Side-chain replacements in a nanobody against octopus D-dopachrome decarboxylase

The site considered here on octopus D-dopachrome decarboxylase posed a problem of mixed chemistry. Its helices and loops carry nonpolar, polar and charged side chains close together, and a binder that displaces water from such a surface must compensate the polar groups it covers.

Target sequence: MPICLLRTSLPRTGIPKAFEKHLSHKIAELLGKPIEKMSVIVHSDLAFCRAGSYDPAAFLEIRAIDVITASTTPKYTQVMVDYLSHNLSLPKERVYLQYVPLDKTHVGSGAP

Starting nanobody (VHH): QVQLQESGGGLVQPGGSLRLSCAASGSISSFGAIGWYRQDPGKGRELVALILRGGQPRYAGSVKGRFTISRDNAKNTVYLEMSSLKPEDTAVYYCNAKDFESEEPLIDFWGQGTQVTVSS

Folding the sequences together gives this model.
Amino acid sequence: MPICLLRTSLPRTGIPKAFEKHLSHKIAELLGKPIEKMSVIVHSDLAFCRAGSYDPAAFLEIRAIDVITASTTPKYTQVMVDYLSHNLSLPKERVYLQYVPLDKTHVGSGAP
Amino acid sequence: QVQLQESGGGLVQPGGSLRLSCAASGSISSFGAIGWYRQDPGKGRELVALILRGGQPRYAGSVKGRFTISRDNAKNTVYLEMSSLKPEDTAVYYCNAKDFESEEPLIDFWGQGTQVTVSS
């Protein structure tokens, strides 16, 4: 049940069409999770100040069960910074990751 | 298929200036992003500057204030005006275009590169 939130000051026209779908597949592959369990939301056009700067930036929050540990997140960050920097045309130093481990008893779904 | 051809690289002294050009075989106004990456030997390509469709230019921090990206849609050409060049700007510079309108897959186009060398 990964829940992923990409927040960025980029205008929507600066983000590839259907990027939510492409990002879903990328993160599913990275985490080893099935694509049908992925939720990805992209929030564009945000007022975003980072390190005292309004220069464009992107912040990806990844919430997932079981796969977020001190040993896994450094590799996830390396992969996702490269991916987002390239596809969103951002300097790597303006791409940020946050990870939130979820407890499976704290998530729910309407699916049978 | 879009082809990109860079020109304008060369040898320049520190503090000097160069202008790179990237000529596209098709319309550049439809790309979601177009501009420049650079690569040192043995390293990956890093962003230098890009223009988003309808958006402001974007620059790497190391070149902001020294480099200016622009485009001429009628000539299907993107320019990088480089000034106050430093030895650390020495690299192969690649033109890159991204097609944000394709639904599958994410598509990049690359030029073959032009060498910029900043040395006394």
């Amino acid at each position: 049940m990964p829940i992923c939130l990409l927040r960025t000051s980029l205008p929507r026209t600066g983000i590839p069409k259907a990027f939510e779908k492409h990002l879903s597949h990328k993160i599913a592959e990275l985490l080893g999770k099935p694509i049908e369990k992925m939720s990805v939301i992209v929030h564009s056009d945000l007022a975003f100040c980072r390190a005292g700067s309004y220069d464009p930036a992107a912040f990806l929050e990844i919430r997932a069960i079981d796969v977020i540990t001190a040993s896994t997140t450094p590799k996830y960050t390396q992969v996702m910074v490269d991916y987002l920097s390239h596809n969103l045309s951002l300097p790597k130093e303006r791409v940020y990751l946050q990870y939130v481990p979820l407890d499976k008893t704290h998530v729910g779904s309407g699916a049978p | 298929q879009v082809q990109l051809q860079e020109s304008g690289g060369g040898l320049v002294q520190p503090g000097g200036s160069l202008r790179l050009s990237c000529a596209a075989s098709g319309s550049i106004s439809s790309f979601g992003a177009i501009g420049w990456y650079r690569q040192d030997p043995g390293k990956g390509r890093e962003l230098v500057a890009l223009i988003l469709r309808g958006g402001q230019p974007r620059y790497a921090g190391s070149v902001k204030g020294r480099f200016t990206i622009s485009r001429d849609n009628a000539k299907n050409t993107v320019y990088l005006e480089m000034s106050s060049l430093k030895p650390e700007d020495t690299a192969v510079y690649y033109c890159n275009a991204k097609d944000f309108e394709s639904e599958e897959p994410l598509i990049d186009f690359w030029g073959q590169g032009t060498q910029v060398t900043v040395s006394s």

All structures and effects described here were computed, not measured. Numbering is sequential along each chain and follows no antibody scheme. Target residues are labelled as such, and all others belong to the binder. Each step was compared with the current lead, initially the starting nanobody, which could not be placed reliably on the target.

Step 1. For L106->I and D108->Q, both in CDR3, the model indicated impaired binding. The replacements moved a nonpolar branch point and removed a negative charge. Neither design had a dependable binding geometry, so contacts could not explain the decline, and the starting sequence was retained.

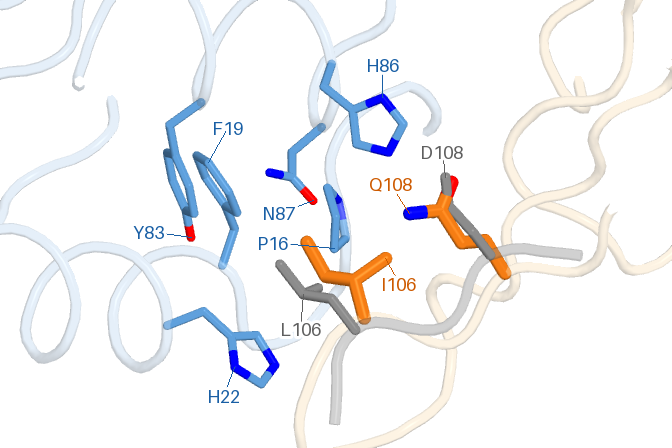
L106->I and D108->Q, with old side chains in gray, new ones in orange, and target P16, F19, H22, Y83, H86 and N87 in blue. Only one of the repeated predictions is pictured each time, with dashes for its possible hydrogen bonds; a bond that most other predictions lack is treated as absent in the text.

Step 2. Introducing K98->H and D108->Y into CDR3 lowered the predicted affinity. Rings took the place of charged side chains, but the binder's position remained uncertain, leaving the loss unexplained. The pair was discarded.

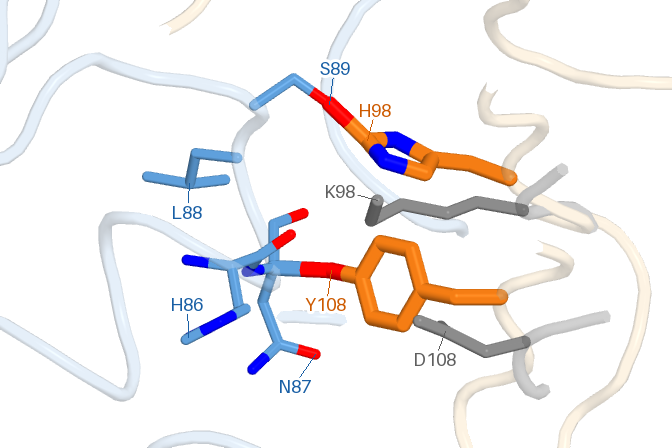
K98->H and D108->Y beside target H86, N87, L88 and S89.

Step 3. Were E101->D adopted, the target was expected to be held about as tightly as before. Shortening this CDR3 side chain preserved its charge and still yielded no trustworthy complex. The current lead was unchanged.

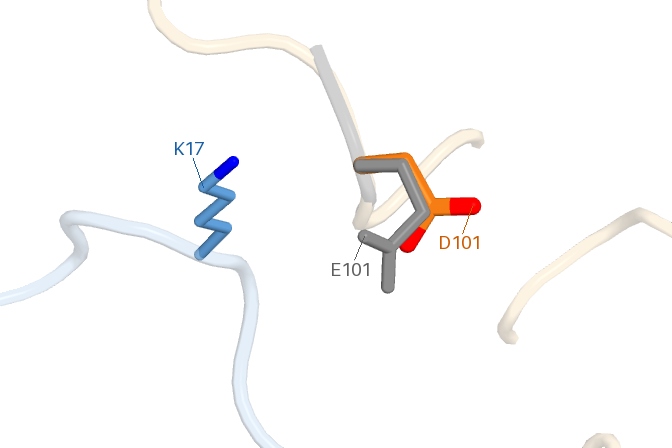
E101->D with target K17.

Step 4. The F100->L, D108->E variant was predicted to gain greatly in affinity and became the current lead. With these CDR3 replacements, a well-defined complex emerged. L100 lay against target G14 and P16, and its backbone hydrogen-bonded to that of target K17. E108 both touched and hydrogen-bonded to target H86. Leucine may have fitted the surface better than a rigid ring, and glutamate's extra methylene may have brought the carboxylate within reach of the histidine, but the contributions were not separated.

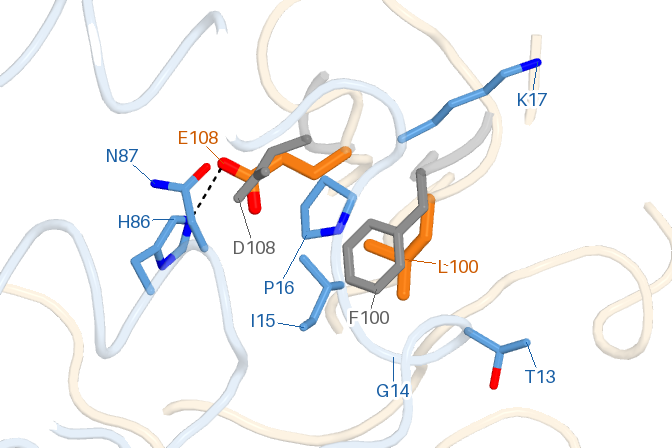
F100->L and D108->E with target T13 through K17, H86 and N87.

Step 5. Modelling of S30->K, Q56->L and E101->S showed essentially unaltered binding. Positions 30 (CDR1) and 56 (CDR2) made no persistent target contact in either form. Position 101 only grazed target K17 as glutamate or serine, suggesting that its charge contributed little. The variant was not adopted.

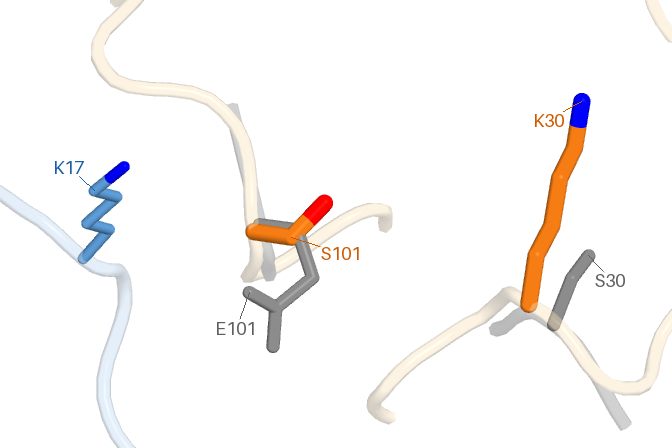
E101->S and S30->K, shown with target K17.

Step 6. The effect of L100->V and E108->D was a large drop in computed affinity, and both were rejected. The binder could no longer be positioned with confidence, so the contacts with target G14, P16, K17 and H86 could not be traced. Each side chain lost a methylene while keeping its chemical character, which suggested that reach mattered at one or both positions.

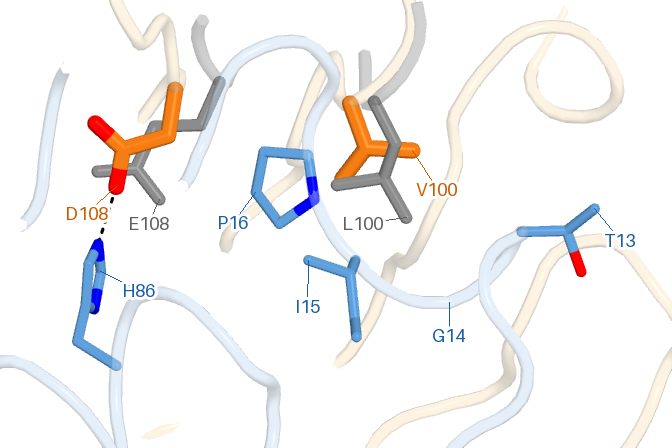
L100->V and E108->D with target T13 through P16 and H86.

Step 7. Had K98->F, E104->D and P105->H been adopted in CDR3, the target would have been held far more weakly, according to the model. In the current lead, K98 rested on target H86 and P105 on target H22, which E104 brushed. The variant had no reliable placement. Loss of the flexible lysine or of proline's restraint on the loop was a plausible cause, although neither was isolated.

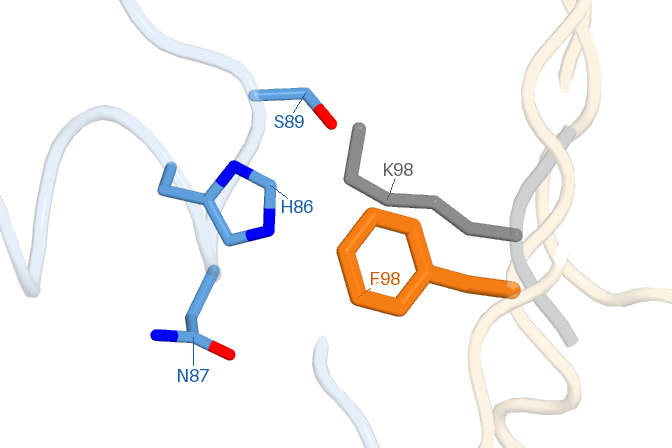
K98->F near target H86, N87 and S89.

Step 8. The Q56->L variant was predicted to keep roughly the affinity of the current lead, which stayed in place. Neither residue engaged the target consistently, so the added nonpolar surface in CDR2 apparently had nothing to cover.

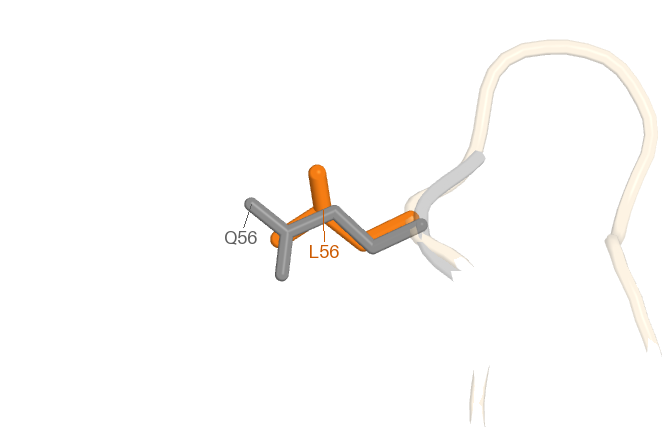
Q56->L, with no target residue near enough to be drawn.

Step 9. For L100->R and S102->G in CDR3, the model returned impaired binding, and the pair was dropped. R100 hydrogen-bonded to target S89 and the backbone of target N87, giving up leucine's contacts with target G14, P16 and K17. Position 102 remained marginal, while E103 lost its salt bridge to target K17. The new polar bonds seemingly did not repay these losses, though glycine may also have loosened the loop.

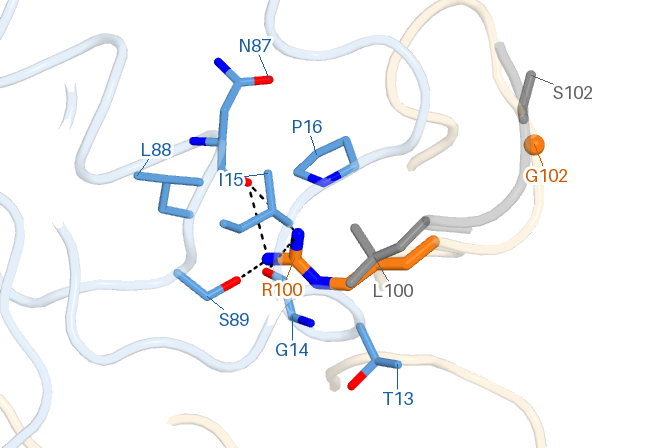
L100->R and S102->G with target T13 through P16 and N87 through S89.

Step 10. Together, L100->F, E103->D and E104->L reduced the predicted affinity and were not kept. F100 preserved leucine's contacts and added target I15, and L104 settled against target H22. D103 kept a backbone hydrogen bond to that histidine but left target K17 and A18, forming its salt bridge with target K21 instead. Elsewhere, Y37 and K98 gained hydrogen bonds to the backbone of target H86, whereas R58 lost its bonds to target L88 and S89, and G61 its bond to target E93. The interface appeared to have shifted, with the losses outweighing the gains.

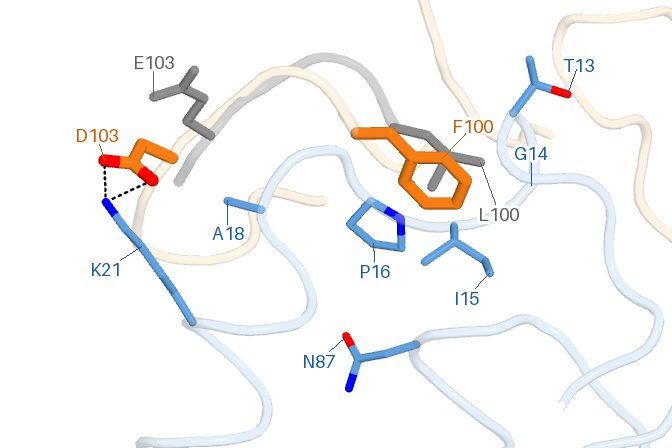
L100->F and E103->D with target residues including G14, I15, P16, A18 and K21.

Step 11. With L52->V and R58->H in CDR2 and K98->G in CDR3, the target was expected to be held much more weakly. In the current lead, which was retained, L52 covered target P11 and G14, and K98 met target H86. R58 touched target P56 and hydrogen-bonded to the backbone of target L88 and S89. Shortening these side chains together may have removed too much support, but the variant's uncertain geometry prevented a firmer explanation.

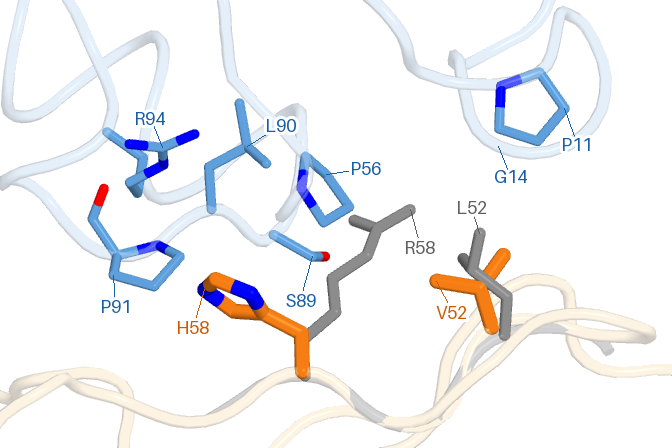
R58->H and L52->V superimposed on the earlier design's pose, with target residues including P11, G14, P56 and S89.

Step 12. The R58->I variant showed a large predicted gain in affinity and became the current lead. Arginine's contact with target P56 and its hydrogen bonds to the target backbone gave way to isoleucine packing against target S89, L90 and P91. As the sole replacement, it accounted for the gain. A compact hydrocarbon probably suited this leucine and proline surface better than a flexible, charged side chain that is costly to strip of water.

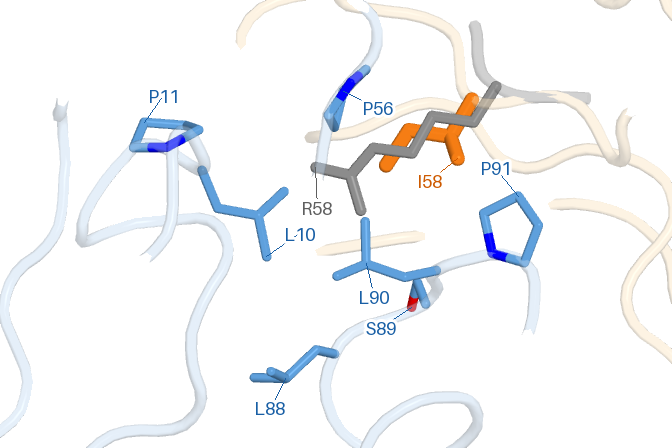
R58->I among target L10, P11, P56 and L88 through P91.

Step 13. Model output for Q56->L, now alongside I58, indicated little change in binding. Glutamine and leucine each only skimmed target P11 and P56, consistent with a tolerant position at the rim. The current lead kept Q56.

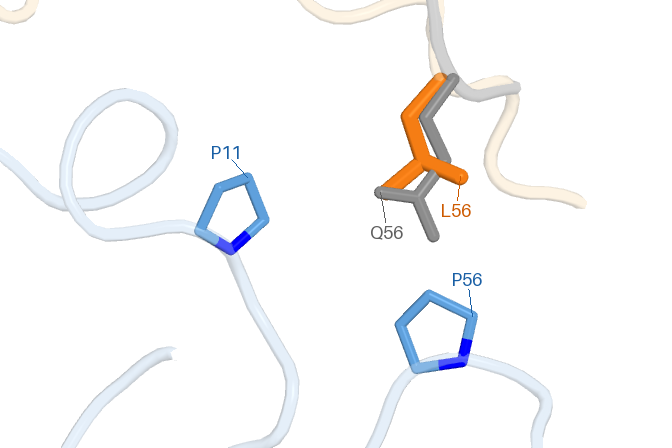
Q56->L beside target P11 and P56.

Step 14. Combining E103->D, P105->L and E108->A lowered the computed affinity, and the set was rejected. D103 retained the salt bridge to target K17 but lost contact with target A18 and H22. L105 scarcely reached target H22, and A108 neither hydrogen-bonded to target H86 nor sat closely against it. Y37 and K98 found new hydrogen bonds, while I58 and L106 lost packing. Poorer engagement of the target histidines was a plausible cause.

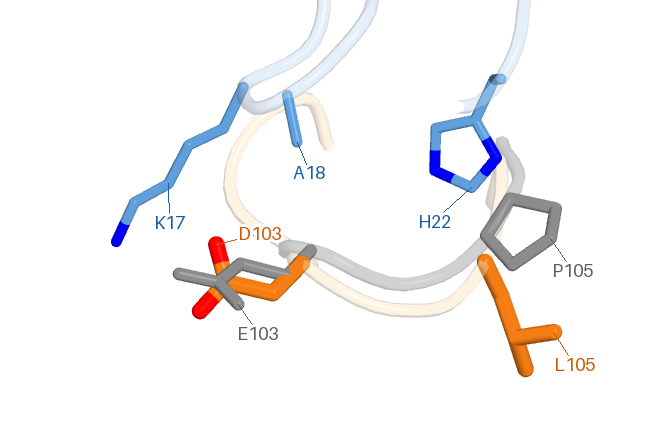
E103->D and P105->L with target K17, A18 and H22.

Step 15. Were S30->K adopted alone, the target was predicted to be held about equally tightly. Neither serine nor lysine formed a lasting contact from this CDR1 position, so the added charge presumably faced solvent. The current lead stood.

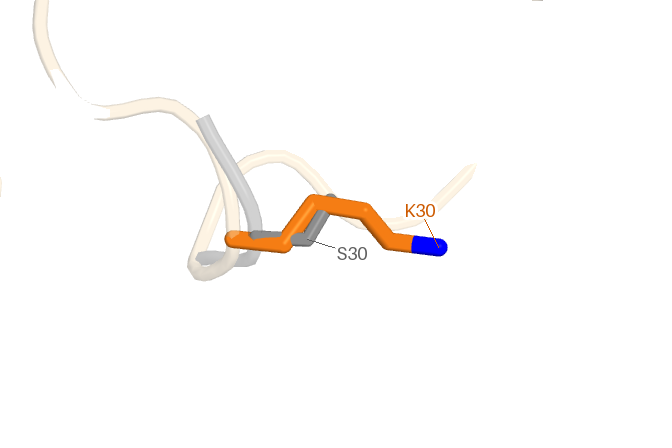
S30->K, with no target residue within drawing distance.

Step 16. The S30->K, L50->V, Q56->L variant gained predicted affinity and was carried forward whole as the current lead. K30 still had no stable contact, and L56 remained peripheral. In CDR2, V50 lay against target S89 as leucine had. I58 exchanged target S89 for target P56, and K98 came to rest on target H86. Because S30->K and Q56->L had each been neutral, the likeliest contributor was the smaller valine, perhaps by letting its neighbours settle, but it was never tested alone.

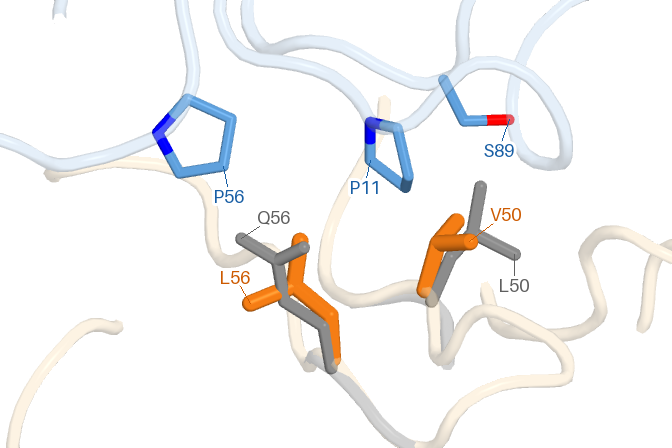
L50->V and Q56->L with target P11, P56 and S89.

Step 17. The calculation for V50->H, E103->F and L106->Y indicated impaired binding, and none was retained. H50 added a hydrogen bond to target S89, and Y106 contacted target P16, F19 and H22, whereas leucine had met target N87. F103 kept only its contact with target A18, forfeiting the salt bridge to target K17 and the backbone hydrogen bond to target H22. P105 also left that histidine. The new rings may have disrupted more useful interactions than they supplied.

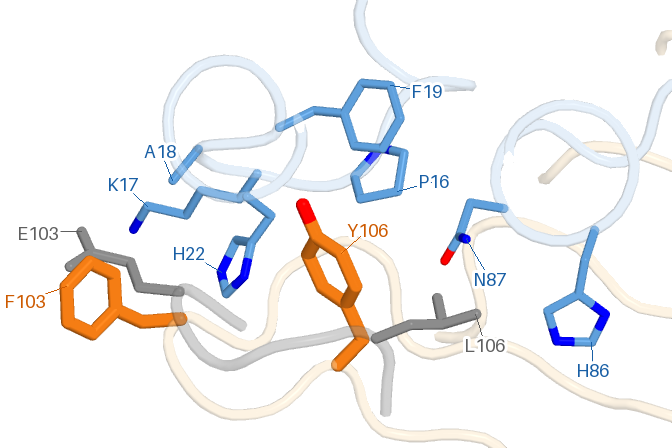
E103->F and L106->Y with target P16 through F19, H22, H86 and N87.

Step 18. On its own, L100->E lowered the predicted affinity, so leucine stayed. Glutamate preserved the backbone hydrogen bond with target K17 and the contact with target P16, but lost target G14. A carboxylate was probably a poor match for this small, uncharged patch.

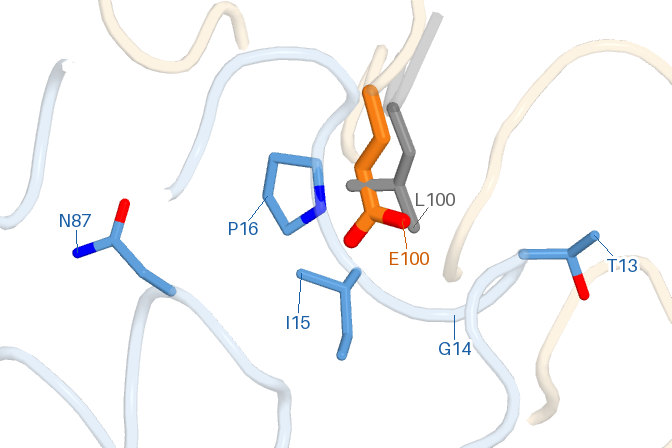
L100->E with target T13 through P16 and N87.

Step 19. Had E104->Q been adopted, the modelled hold on the target would have been about the same. The residue's backbone hydrogen bond to target H22 faded to a glancing contact, while L52 gained packing against target G14 and K64 against target D55. The charge at position 104 thus seemed dispensable, and the current lead was left as it was.

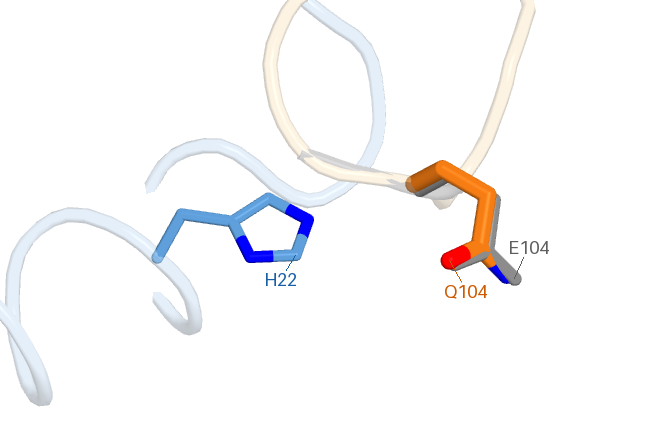
E104->Q beside target H22.

The best design overall came from step 16 and carried S30->K, L50->V, Q56->L, R58->I, F100->L and D108->E. Its interface was modelled with confidence, and its predicted binding was far better than that of the starting nanobody.

Final sequence: QVQLQESGGGLVQPGGSLRLSCAASGSISKFGAIGWYRQDPGKGRELVAVILRGGLPIYAGSVKGRFTISRDNAKNTVYLEMSSLKPEDTAVYYCNAKDLESEEPLIEFWGQGTQVTVSS

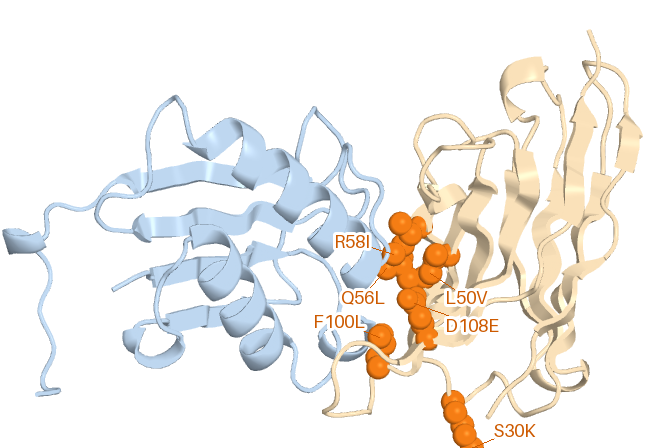
The final complex, with the target in pale blue, the binder in pale orange, and side chains that differ from the start as orange spheres.

For this target, the predictions favored medium-sized aliphatic side chains on the proline-bearing surfaces: isoleucine at 58 against target P56, L90 and P91, and leucine at 100 against target G14 and P16. Single replacements supported both preferences. L52 covered target P11, and a small nonpolar residue at 50 appeared to suit target S89. The framework also took part, although it was not varied. Y37 and W110 met target H86, L47 met target S89 and L90, and E46 and K64 formed salt bridges with target K92 and D55, respectively.

On the less direct evidence of combined replacements, the predictions favored glutamate at 103 for target K17, proline at 105 for target H22, and lysine at 98 with glutamate at 108 for target H86. Positions 30, 56 and 101 tolerated the replacements tried, and 104 accepted glutamine. The predictions disfavored charge at 100, arginine at 58, and combinations that shortened the side chains at 100, 103 or 108. New hydrogen bonds or aromatic contacts brought no predicted benefit when they came at the expense of the CDR3 contacts around target K17.